The target is an RNA polymerase sigma subunit from Paenibacillus, possibly only one domain of it.

Target sequence: MKSDHVTVAISNAEIEWIIQQIKNGQQEPFRLLVKQYQRQIHVYCYHMLGDRQEAEDAVQDIFIKCYQNIDSYKESISFSAWLFKISYNHCINLLKKRNAWYKILNIYRWQQQVTTSNESDYNDLVGEMLGRLSSEDRNLVLMRVIDERSYEEIGQIMDCKPATARKKYERIKKRLRPLWSQQLEGTANET

Starting binder, a 64-residue minibinder: MTRDELESAANDFLFALSVGNYRMASRILREVLGPDESDEELFRLLRENPEELVEEIREKIRRA

Predicted structure:
């Protein structure tokens, strides 16, 4: 049985070469980009949208947009960063269409999709942590953990200074720390 | 590590685990718990039965 610990990542240089082939009319290499990023984008969409079916639909739409707009991609940022910008904008548009009347329903639906007892304890905690975050803050967390992105690259994606992105991330983590205290039954701060 | 540092690392661990980034999750796990297992064994545990590792982190935070 093969180990799943190795996903052979296509190097950035290889990705850029594939993109040039696609721009020159070679459509078949696009499936290599899909294979490289499909799982990451699905995980991203699932955690942004809180709905497995919407995430699957979003992944398809995102790669269609990627293909349709690939001529506008410029090497000034990595292809991965560009793809996550498309993904963020797509997810935000979907959340916006749900609008404020469904904000509470989105959190509720996300929590209801965590159904199995085998995974429930830590998945419930992750769900509560993500549910406390704005969509912008969720995006930042996911960009940090899916691909271990540097704050330099995150700043390019979010149009802010790296230090600003770092401060936001630290503030998010500080805000979420009390959830561990709540798991300890809320015993008060002891000296 | 202080309790605050453990809680912050634990948040990063849970996020990494939830997205399947076992390399990041195992690196954090080594910082927090210091397991002797190989990376291959840690990846298997994280994939197949992470709940015990989450409980060990929870216990370490409680004792800090």
């Amino acid at each position: 049985m093969k180990s799943d610990h190795v996903t052979v990542a296509i190097s950035n240089a290889e990705i850029e070469w594939i993109i040039q082939q696609i721009k020159n009319g070679q459509q078949e290499p696009f499936r290599l980009l899909v294979k490289q990023y499909q799982r990451q984008i699905h995980v991203y969409c699932y955690h942004m949208l809180g709905d497995r079916q919407e995430a699957e639909d979003a992944v398809q739409d995102i790669f269609i947009k990627c293909y349709q707009n690939i001529d506008s991609y410029k090497e000034s940022i990595s292809f991965s960063a560009w793809l996550f910008k498309i993904s963020y904008n797509h997810c935000i548009n979907l959340l916006k269409k749900r609008n404020a009347w469904y904000k509470i329903l989105n959190i509720y639906r996300w929590q209801q999709q965590v159904t199995t007892s085998n995974e429930s304890d830590y998945n419930d905690l992750v769900g509560e942590m993500l549910g406390r975050l704005s969509s912008e803050d969720r995006n930042l967390v996911l960009m940090r953990v899916i691909d271990e992105r540097s704050y330099e690259e995150i700043g390019q994606i979010m149009d802010c200074k790296p230090a600003t992105a770092r401060k936001k991330y630290e503030r998010i983590k500080k805000r979420l720390r009390p959830l561990w205290s709540q798991q300890l039954e809320g015993t008060a701060n002891e000296t | 590590m202080t309790r605050d540092e453990l809680e912050s690392a634990a948040n990063d661990f849970l996020f990494a685990l939830s997205v399947g980034n076992y390399r990041m999750a195992s690196r954090i796990l080594r910082e927090v718990l210091g397991p002797d297992e190989s990376d291959e064994e840690l990846f298997r545990l994280l994939r197949e039965n992470p709940e015990e590792l989450v409980e060990e982190i929870r216990e370490k935070i409680r004792r800090a």

Every structure and every outcome below is computed, not measured, so real experiments could tell a different story.

Problem: The template is always the best design so far, here the starting binder. Position 61 lies in the binder's helix 4. Pick the right word for the predicted binding of the I61Y variant: stronger or weaker?

Solution: Weaker, and by a wide margin in the prediction. In the template, the binder's Ile61 rests against the target's Trp180. With Tyr61 the model finds no dependable placement, so there are no new contacts to read. Tyrosine is bulkier than isoleucine and may not fit the same space. The template is unchanged.

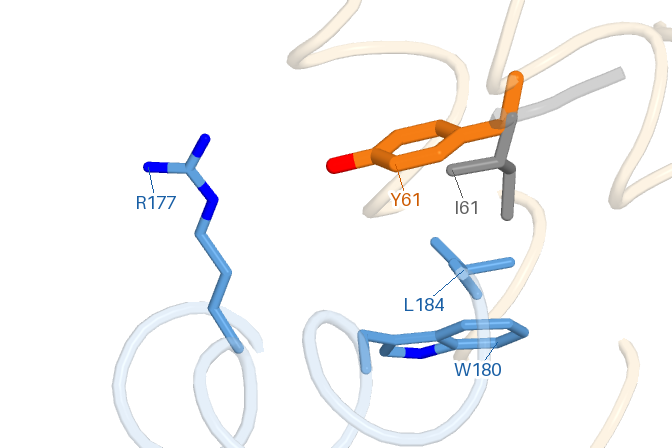
Close-up of the I61Y swap, with the old side chain in gray, the new one in orange, and the target's Arg177, Trp180 and Leu184 in blue. The close-ups each come from a single predicted structure, whose polar contacts are dashed; the text goes by what most predictions agree on, which may be fewer bonds.

Problem: The next variant joins two swaps, F43N in the binder's helix 3 and I61T in helix 4. Say whether the pair raises predicted binding.

Solution: It doesn't; the prediction drops sharply. Phe43 has no steady contact with the target, while Ile61 lies against the target's Trp180. The variant again lacks a trustworthy bound pose. Both swaps trade a hydrophobic side chain for a polar one, which may be the trouble, but the pair cannot show which matters more. The template stays as it was.

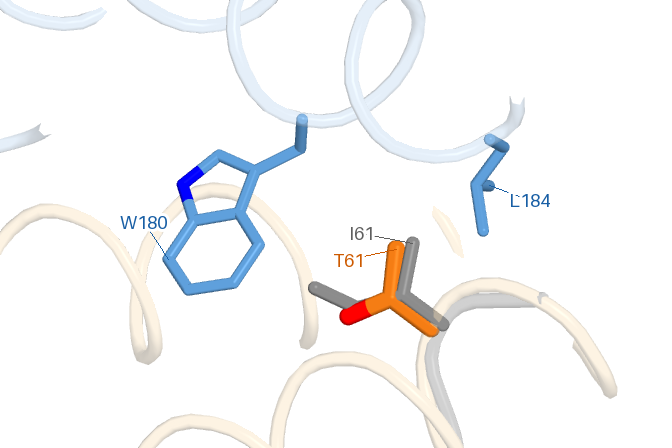
Close-up of the I61T swap, with the variant laid onto the earlier design's pose and the target's Trp180 and Leu184 drawn.

Problem: Position 8 is in the binder's helix 1. Does S8D weaken predicted binding?

Solution: No, it strengthens it in the model. Ser8 hydrogen-bonds to the target's Lys173 and touches its Arg177. Asp8 forms a salt bridge with Arg177 and rests against Lys173, though it also comes near the like-charged Glu170. Elsewhere, the binder's Ser18 gains a hydrogen bond to the target's His47, and Arg58 loses one to Gln183. A negative charge probably suits these two basic residues. S8D is carried forward in the template.

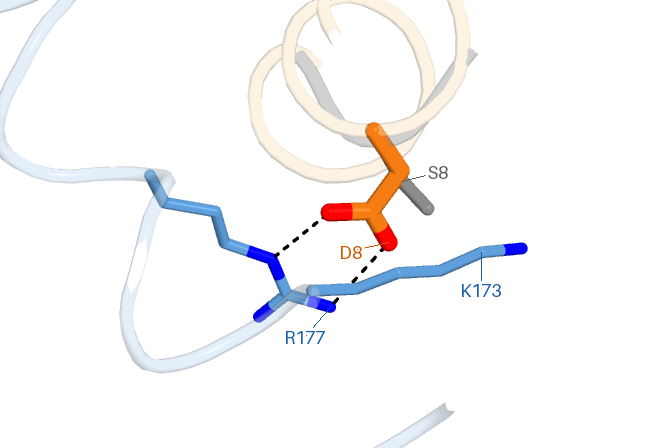
Close-up of the S8D swap, with the target's Lys173 and Arg177 drawn.

Problem: Now combine M24F in the binder's helix 2 with E51N in helix 4. Will this pair let the binder engage the target more strongly, as predicted?

Solution: No, about as strongly by the model's estimate. Phe24 keeps the contacts Met24 had with the target's Val145 and Glu148. Glu51 has only marginal contact with Ser120 and Tyr122, whereas the side chain of Asn51 hydrogen-bonds to the backbone of Tyr122. The contacts do not explain why that extra bond brings no visible gain. Neither swap is kept.

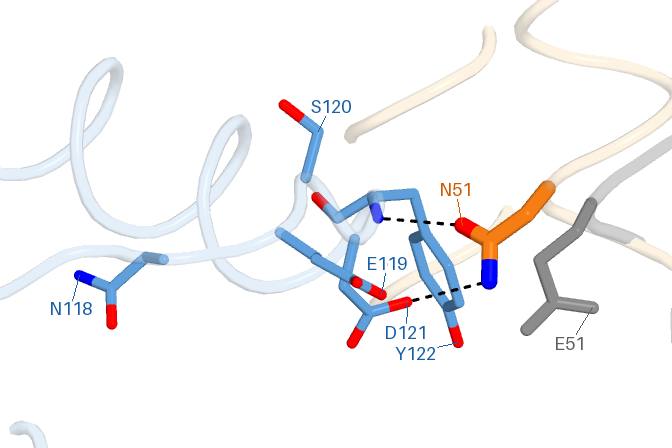
Close-up of the E51N swap, with the target's Asn118, Glu119, Ser120, Asp121 and Tyr122 drawn.

Problem: E51N returns, this time with D12E in the binder's helix 1. What is the expected binding outcome of D12E plus E51N?

Solution: Probably improved binding, according to the prediction. Asp12 hydrogen-bonds to the target's Tyr169 and forms a salt bridge with Lys173. Glu12 keeps the bond to Tyr169 and lies against that ring, but the salt bridge is absent. Asn51 touches Asp121 and again bonds through its side chain to the backbone of Tyr122. The longer acidic side chain may reach Tyr169 better, yet the gain belongs to the pair, since neither swap is tested alone. Both join the template.

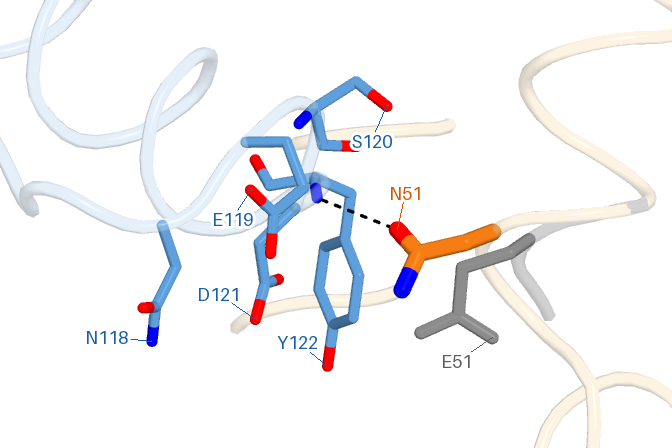
Close-up of the E51N swap in the variant that also carries D12E, with the target's Asn118, Glu119, Ser120, Asp121 and Tyr122 drawn.

Problem: Take V19S in helix 1 together with M24L in helix 2. Determine whether this variant retains, exceeds, or falls short of the template's predicted binding.

Solution: It falls short of it in the prediction. Val19 nestles against the target's Val43, His47, Val145 and Ile146; Ser19 makes only slight contact in that area. Leu24 keeps Val145 but loses Glu148. The binder's Asp8 also loses its contact with Arg177, and Phe15 its contact with Val126. A small, polar serine probably suits this mostly hydrophobic spot poorly, though two swaps were made at once. The template is unchanged.

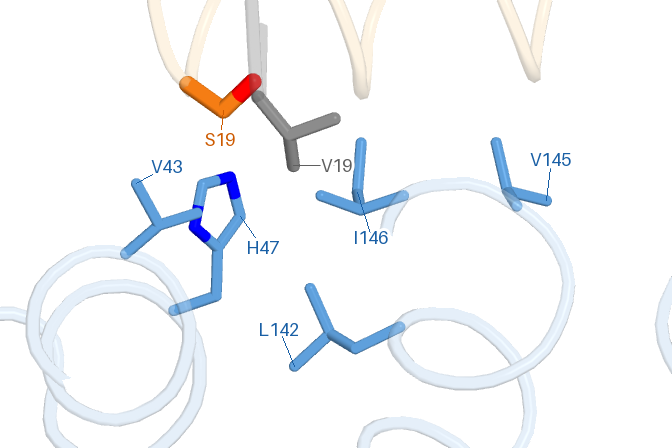
Close-up of the V19S swap, with the target's Val43, His47, Leu142, Val145 and Ile146 drawn.

Problem: Position 15 is in the binder's helix 1. Pick the right word for the predicted binding of the F15W variant: stronger or weaker?

Solution: Neither; the model puts it about equal. Phe15 and Trp15 both touch the target's Met129, Val141, Val145 and Leu176. Tryptophan gives up Val126 and Leu130 but reaches Tyr169 and Lys173. Nearby, the binder's Glu12 gains a salt bridge with Lys173, while Asn11 loses its hydrogen bond to the backbone of Leu176. Both side chains are large and aromatic, so the gains and losses may roughly cancel. The template keeps Phe15.

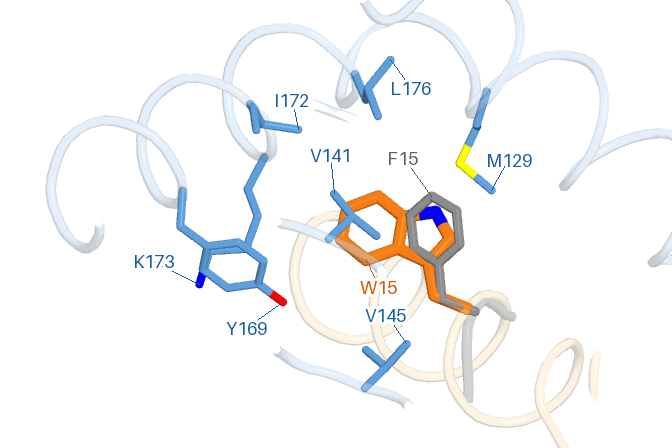
Close-up of the F15W swap, with the target's Met129, Val141, Val145, Tyr169, Ile172, Lys173 and Leu176 drawn.

Problem: Two helix 1 positions change together, L14T and V19L. Say whether the pair raises predicted binding.

Solution: It doesn't; it lowers it greatly in the model. Leu14 sits against the target's Leu125, Met129 and Trp180. Thr14 keeps the first two and meets Tyr122, but loses Trp180. Leu19 keeps all of Val19's contacts and adds Leu142. Threonine's smaller, more polar side chain may be the weak point, but this pair alone cannot prove it. The template stands.

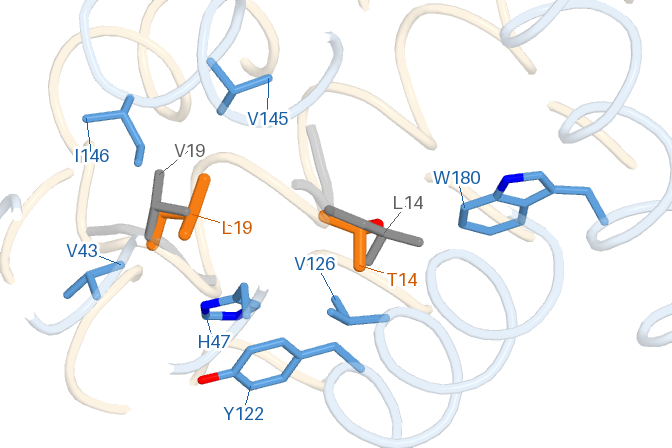
Close-up of the V19L and L14T swaps, with the target's Val43, His47, Tyr122, Val126, Val145, Ile146 and Trp180 drawn.

Problem: Neighbors in helix 1 change next, N11D and E12Y. Does this pair weaken predicted binding?

Solution: Yes, it does, and severely by the prediction. Asn11 touches the target's Met129 and hydrogen-bonds to Trp180 and, through its side chain, to the backbone of Leu176. Glu12 contacts and hydrogen-bonds to Tyr169. The model cannot place the variant reliably, so the fate of these contacts is unknown. E12Y removes a negative charge from a region near the basic Lys173, which may hurt, but the two effects cannot be separated. Neither swap is kept.

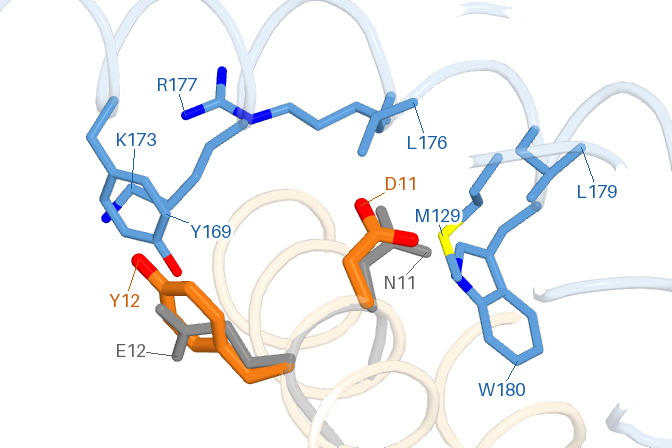
Close-up of the N11D and E12Y swaps, with the variant laid onto the earlier design's pose and the target's Met129, Tyr169, Lys173, Leu176, Arg177, Leu179 and Trp180 drawn.

Problem: M24L is now tried alone in helix 2. Will it let the binder engage the target more strongly, as predicted?

Solution: No, about as strongly in the model. Leu24 touches the target's Val145 and Glu148, just as Met24 does. Some contacts disappear elsewhere, including the hydrogen bond from the binder's Glu12 to Tyr169, without a visible cost. Leucine and methionine are both hydrophobic and similar in size, which likely explains the tie. It also makes V19S the likelier cause of the earlier loss with V19S plus M24L. The template keeps Met24.

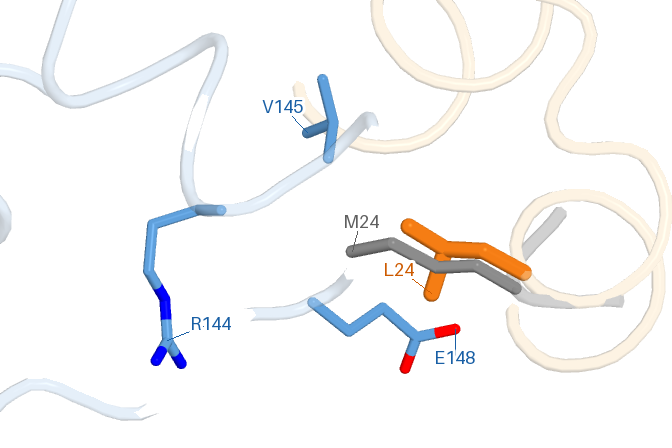
Close-up of the M24L swap, with the target's Arg144, Val145 and Glu148 drawn.

Problem: Position 14 in helix 1 is revisited, alone. What is the expected binding outcome of L14K?

Solution: Probably diminished binding, with a large predicted loss. Leu14 lies firmly against the target's Leu125, Met129 and Trp180, while Lys14 has only faint contact with this neighborhood. The binder's Asn51 also loses its contacts with Asp121 and the backbone of Tyr122. A charged side chain is probably a poor match for such a hydrophobic surface. The template retains Leu14.

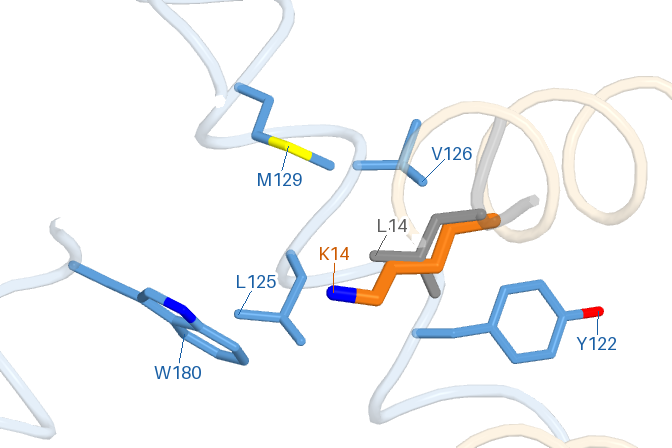
Close-up of the L14K swap, with the target's Tyr122, Leu125, Val126, Met129 and Trp180 drawn.

Problem: Pair M24Y in helix 2 with R58K in helix 4. Determine whether this variant retains, exceeds, or falls short of the template's predicted binding.

Solution: It retains it, as far as the model can tell. Tyr24 still meets the target's Val145 and Glu148, and Lys58 still meets Trp180 and Leu184, as Arg58 does. The backbone of the binder's Glu7 gains a hydrogen bond to Trp180, with no clear benefit. Since both positions keep their contacts, the flat result is unsurprising. The template does not change.

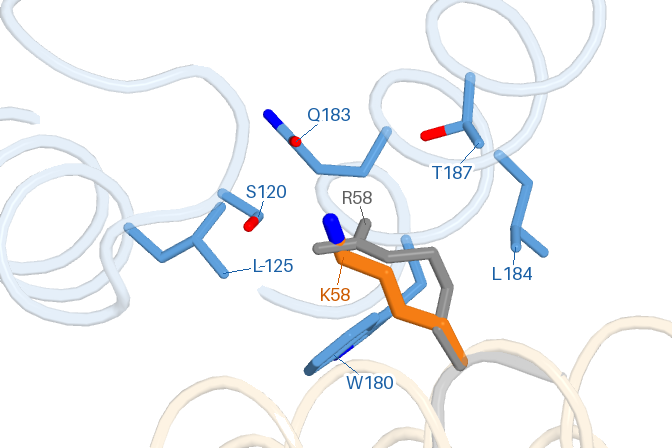
Close-up of the R58K swap, with the target's Ser120, Leu125, Trp180, Gln183, Leu184 and Thr187 drawn.

Problem: Two more helix 1 swaps are combined, D4W and L17A. Pick the right word for this variant's predicted binding: stronger or weaker?

Solution: Weaker, in the model's estimate. Asp4 both touches the target's Arg177 and forms a salt bridge with it; Trp4 keeps the touch but cannot keep the salt bridge. Ala17 still contacts Tyr122, as Leu17 does, though with a smaller side chain. Losing the charge pairing is a plausible reason, but L17A may contribute too. Both swaps are dropped.

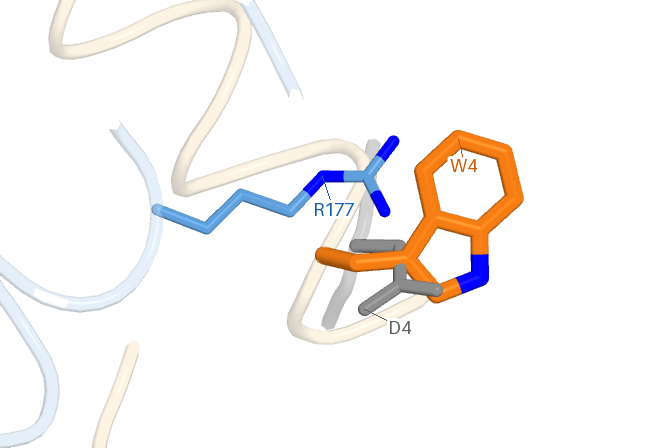
Close-up of the D4W swap, with the target's Arg177 drawn.

Problem: Consider D4S in helix 1 with N21P in the loop that follows. Say whether the pair raises predicted binding.

Solution: It doesn't; predicted binding falls heavily. Asp4 has its salt bridge with the target's Arg177, and Asn21 hydrogen-bonds to Glu148 and to the backbone of Val145. No convincing pose emerges for the variant. Serine lacks aspartate's charge and proline's side chain cannot hydrogen-bond, so both swaps plausibly cost something. Their shares are unknown, and the template stays put.

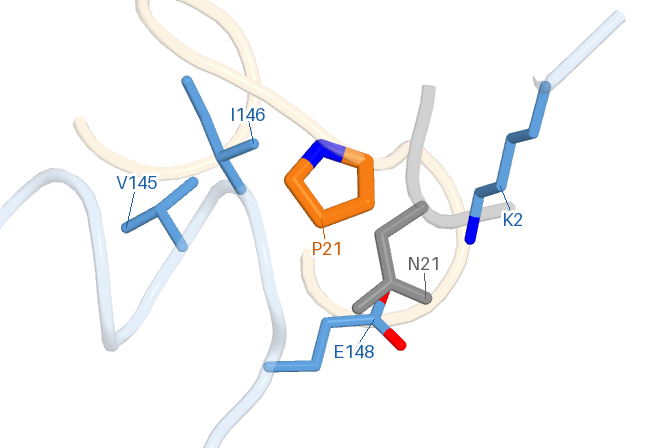
Close-up of the N21P swap, with the target's Lys2, Val145, Ile146 and Glu148 drawn.

Problem: Combine R3F and N11Y, both in helix 1. Does this pair weaken predicted binding?

Solution: Yes, it does, by a large predicted amount. Arg3 is only marginally in contact with the target's Ser181 and Leu184, and Phe3 has no steady contact. Tyr11 touches Met129, Lys173 and Leu176 but loses both of Asn11's hydrogen bonds, to Trp180 and to the backbone of Leu176. Those losses, or tyrosine's bulk, may explain the drop, though R3F is not ruled out. The template keeps Arg3 and Asn11.

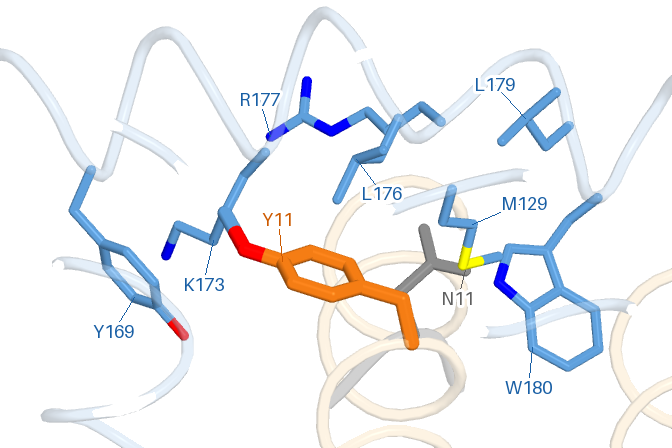
Close-up of the N11Y swap, with the target's Met129, Tyr169, Lys173, Leu176, Arg177, Leu179 and Trp180 drawn.

Problem: A10Y and S18L both enlarge side chains in helix 1. Will the pair let the binder engage the target more strongly, as predicted?

Solution: No, far less strongly in the prediction. Ala10 rests against the target's Trp180; Ser18 touches His47 and Val126 and hydrogen-bonds to His47. The model offers no pose worth trusting for the variant. Crowding is a reasonable guess, since both new side chains are much larger, but the pair does not say where it would arise. The template is unchanged.

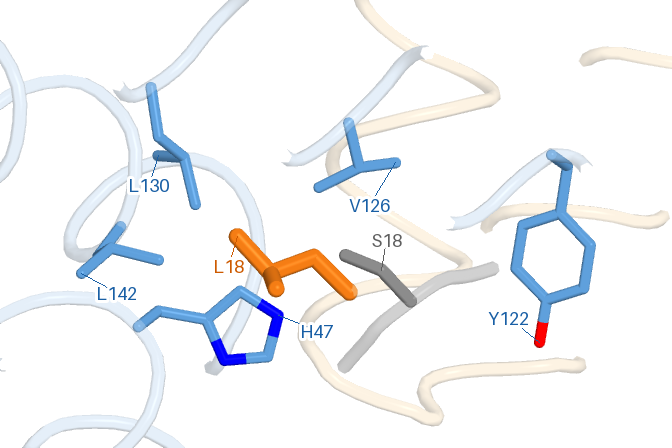
Close-up of the S18L swap, with the variant laid onto the earlier design's pose and the target's His47, Tyr122, Val126, Leu130 and Leu142 drawn.

Problem: Positions 11 and 18 of helix 1 change together, as N11T and S18A. What is the expected binding outcome?

Solution: Probably improved binding, by the model's reckoning. Thr11 keeps the hydrogen bond to the target's Trp180 but drops the contact with Met129 and the bond to the backbone of Leu176. Ala18 still touches Val126, and its backbone now hydrogen-bonds to His47. The backbone of the binder's Glu7 gains a bond to Trp180, while Asn21 loses its bond to Glu148. Compact side chains may suit this close-packed helix, but credit cannot be divided between the swaps. Both enter the template.

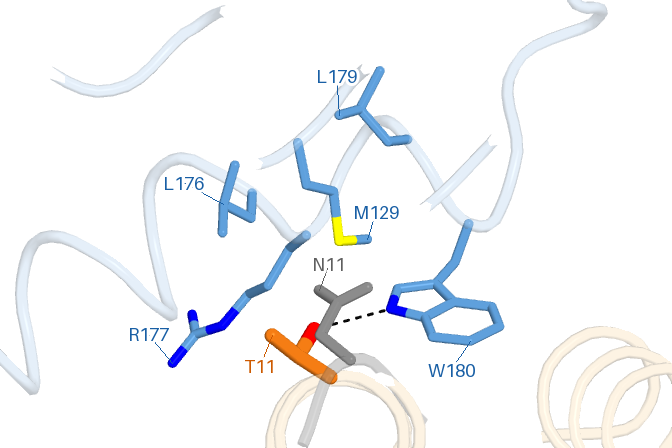
Close-up of the N11T swap, with the target's Met129, Leu176, Arg177, Leu179 and Trp180 drawn.

This last variant is the best design overall, predicted to bind far better than the starting one. It carries S8D, N11T, D12E, S18A and E51N.

Final binder: MTRDELEDAATEFLFALAVGNYRMASRILREVLGPDESDEELFRLLRENPNELVEEIREKIRRA

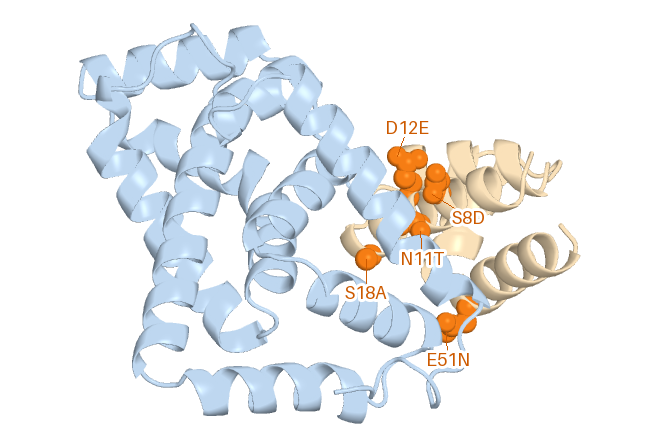
The whole final complex, with the target in pale blue, the binder in pale orange, and the side chains that differ from the start shown as orange spheres.

What does this target want from a binder? The predictions favor a first helix with a hydrophobic face and acidic residues beside it. Position 14 needs a hydrophobic side chain such as leucine against the target's Leu125, Met129 and Trp180; lysine there is predicted to be very costly, and threonine fared badly in a pair. Position 15 accepts either phenylalanine or tryptophan. Position 19 appears to favor valine over serine, while leucine there remains unresolved.

Acidic side chains suit the target's basic Lys173 and Arg177. Aspartate at position 8 is the clearest case, because it was tested alone. Aspartate at position 4 and glutamate at position 12 look favorable too, but that evidence comes from paired swaps. At position 11, threonine keeps the hydrogen bond to Trp180, and the pairs containing aspartate or tyrosine did poorly. Small residues at positions 10 and 18 seem prudent, as does asparagine at 21, again on paired evidence.

In helix 4, isoleucine at 61 is favored against Trp180: tyrosine failed alone in the model, and threonine failed in a pair. Asparagine at 51 offers a bond to the backbone of Tyr122, but its own value is unclear. Position 24 is forgiving, with methionine, leucine, phenylalanine and tyrosine all seeming to serve. Above all, the predictions advise against putting charge or extra polarity into the hydrophobic contacts, and against adding bulk where the helix already fits closely.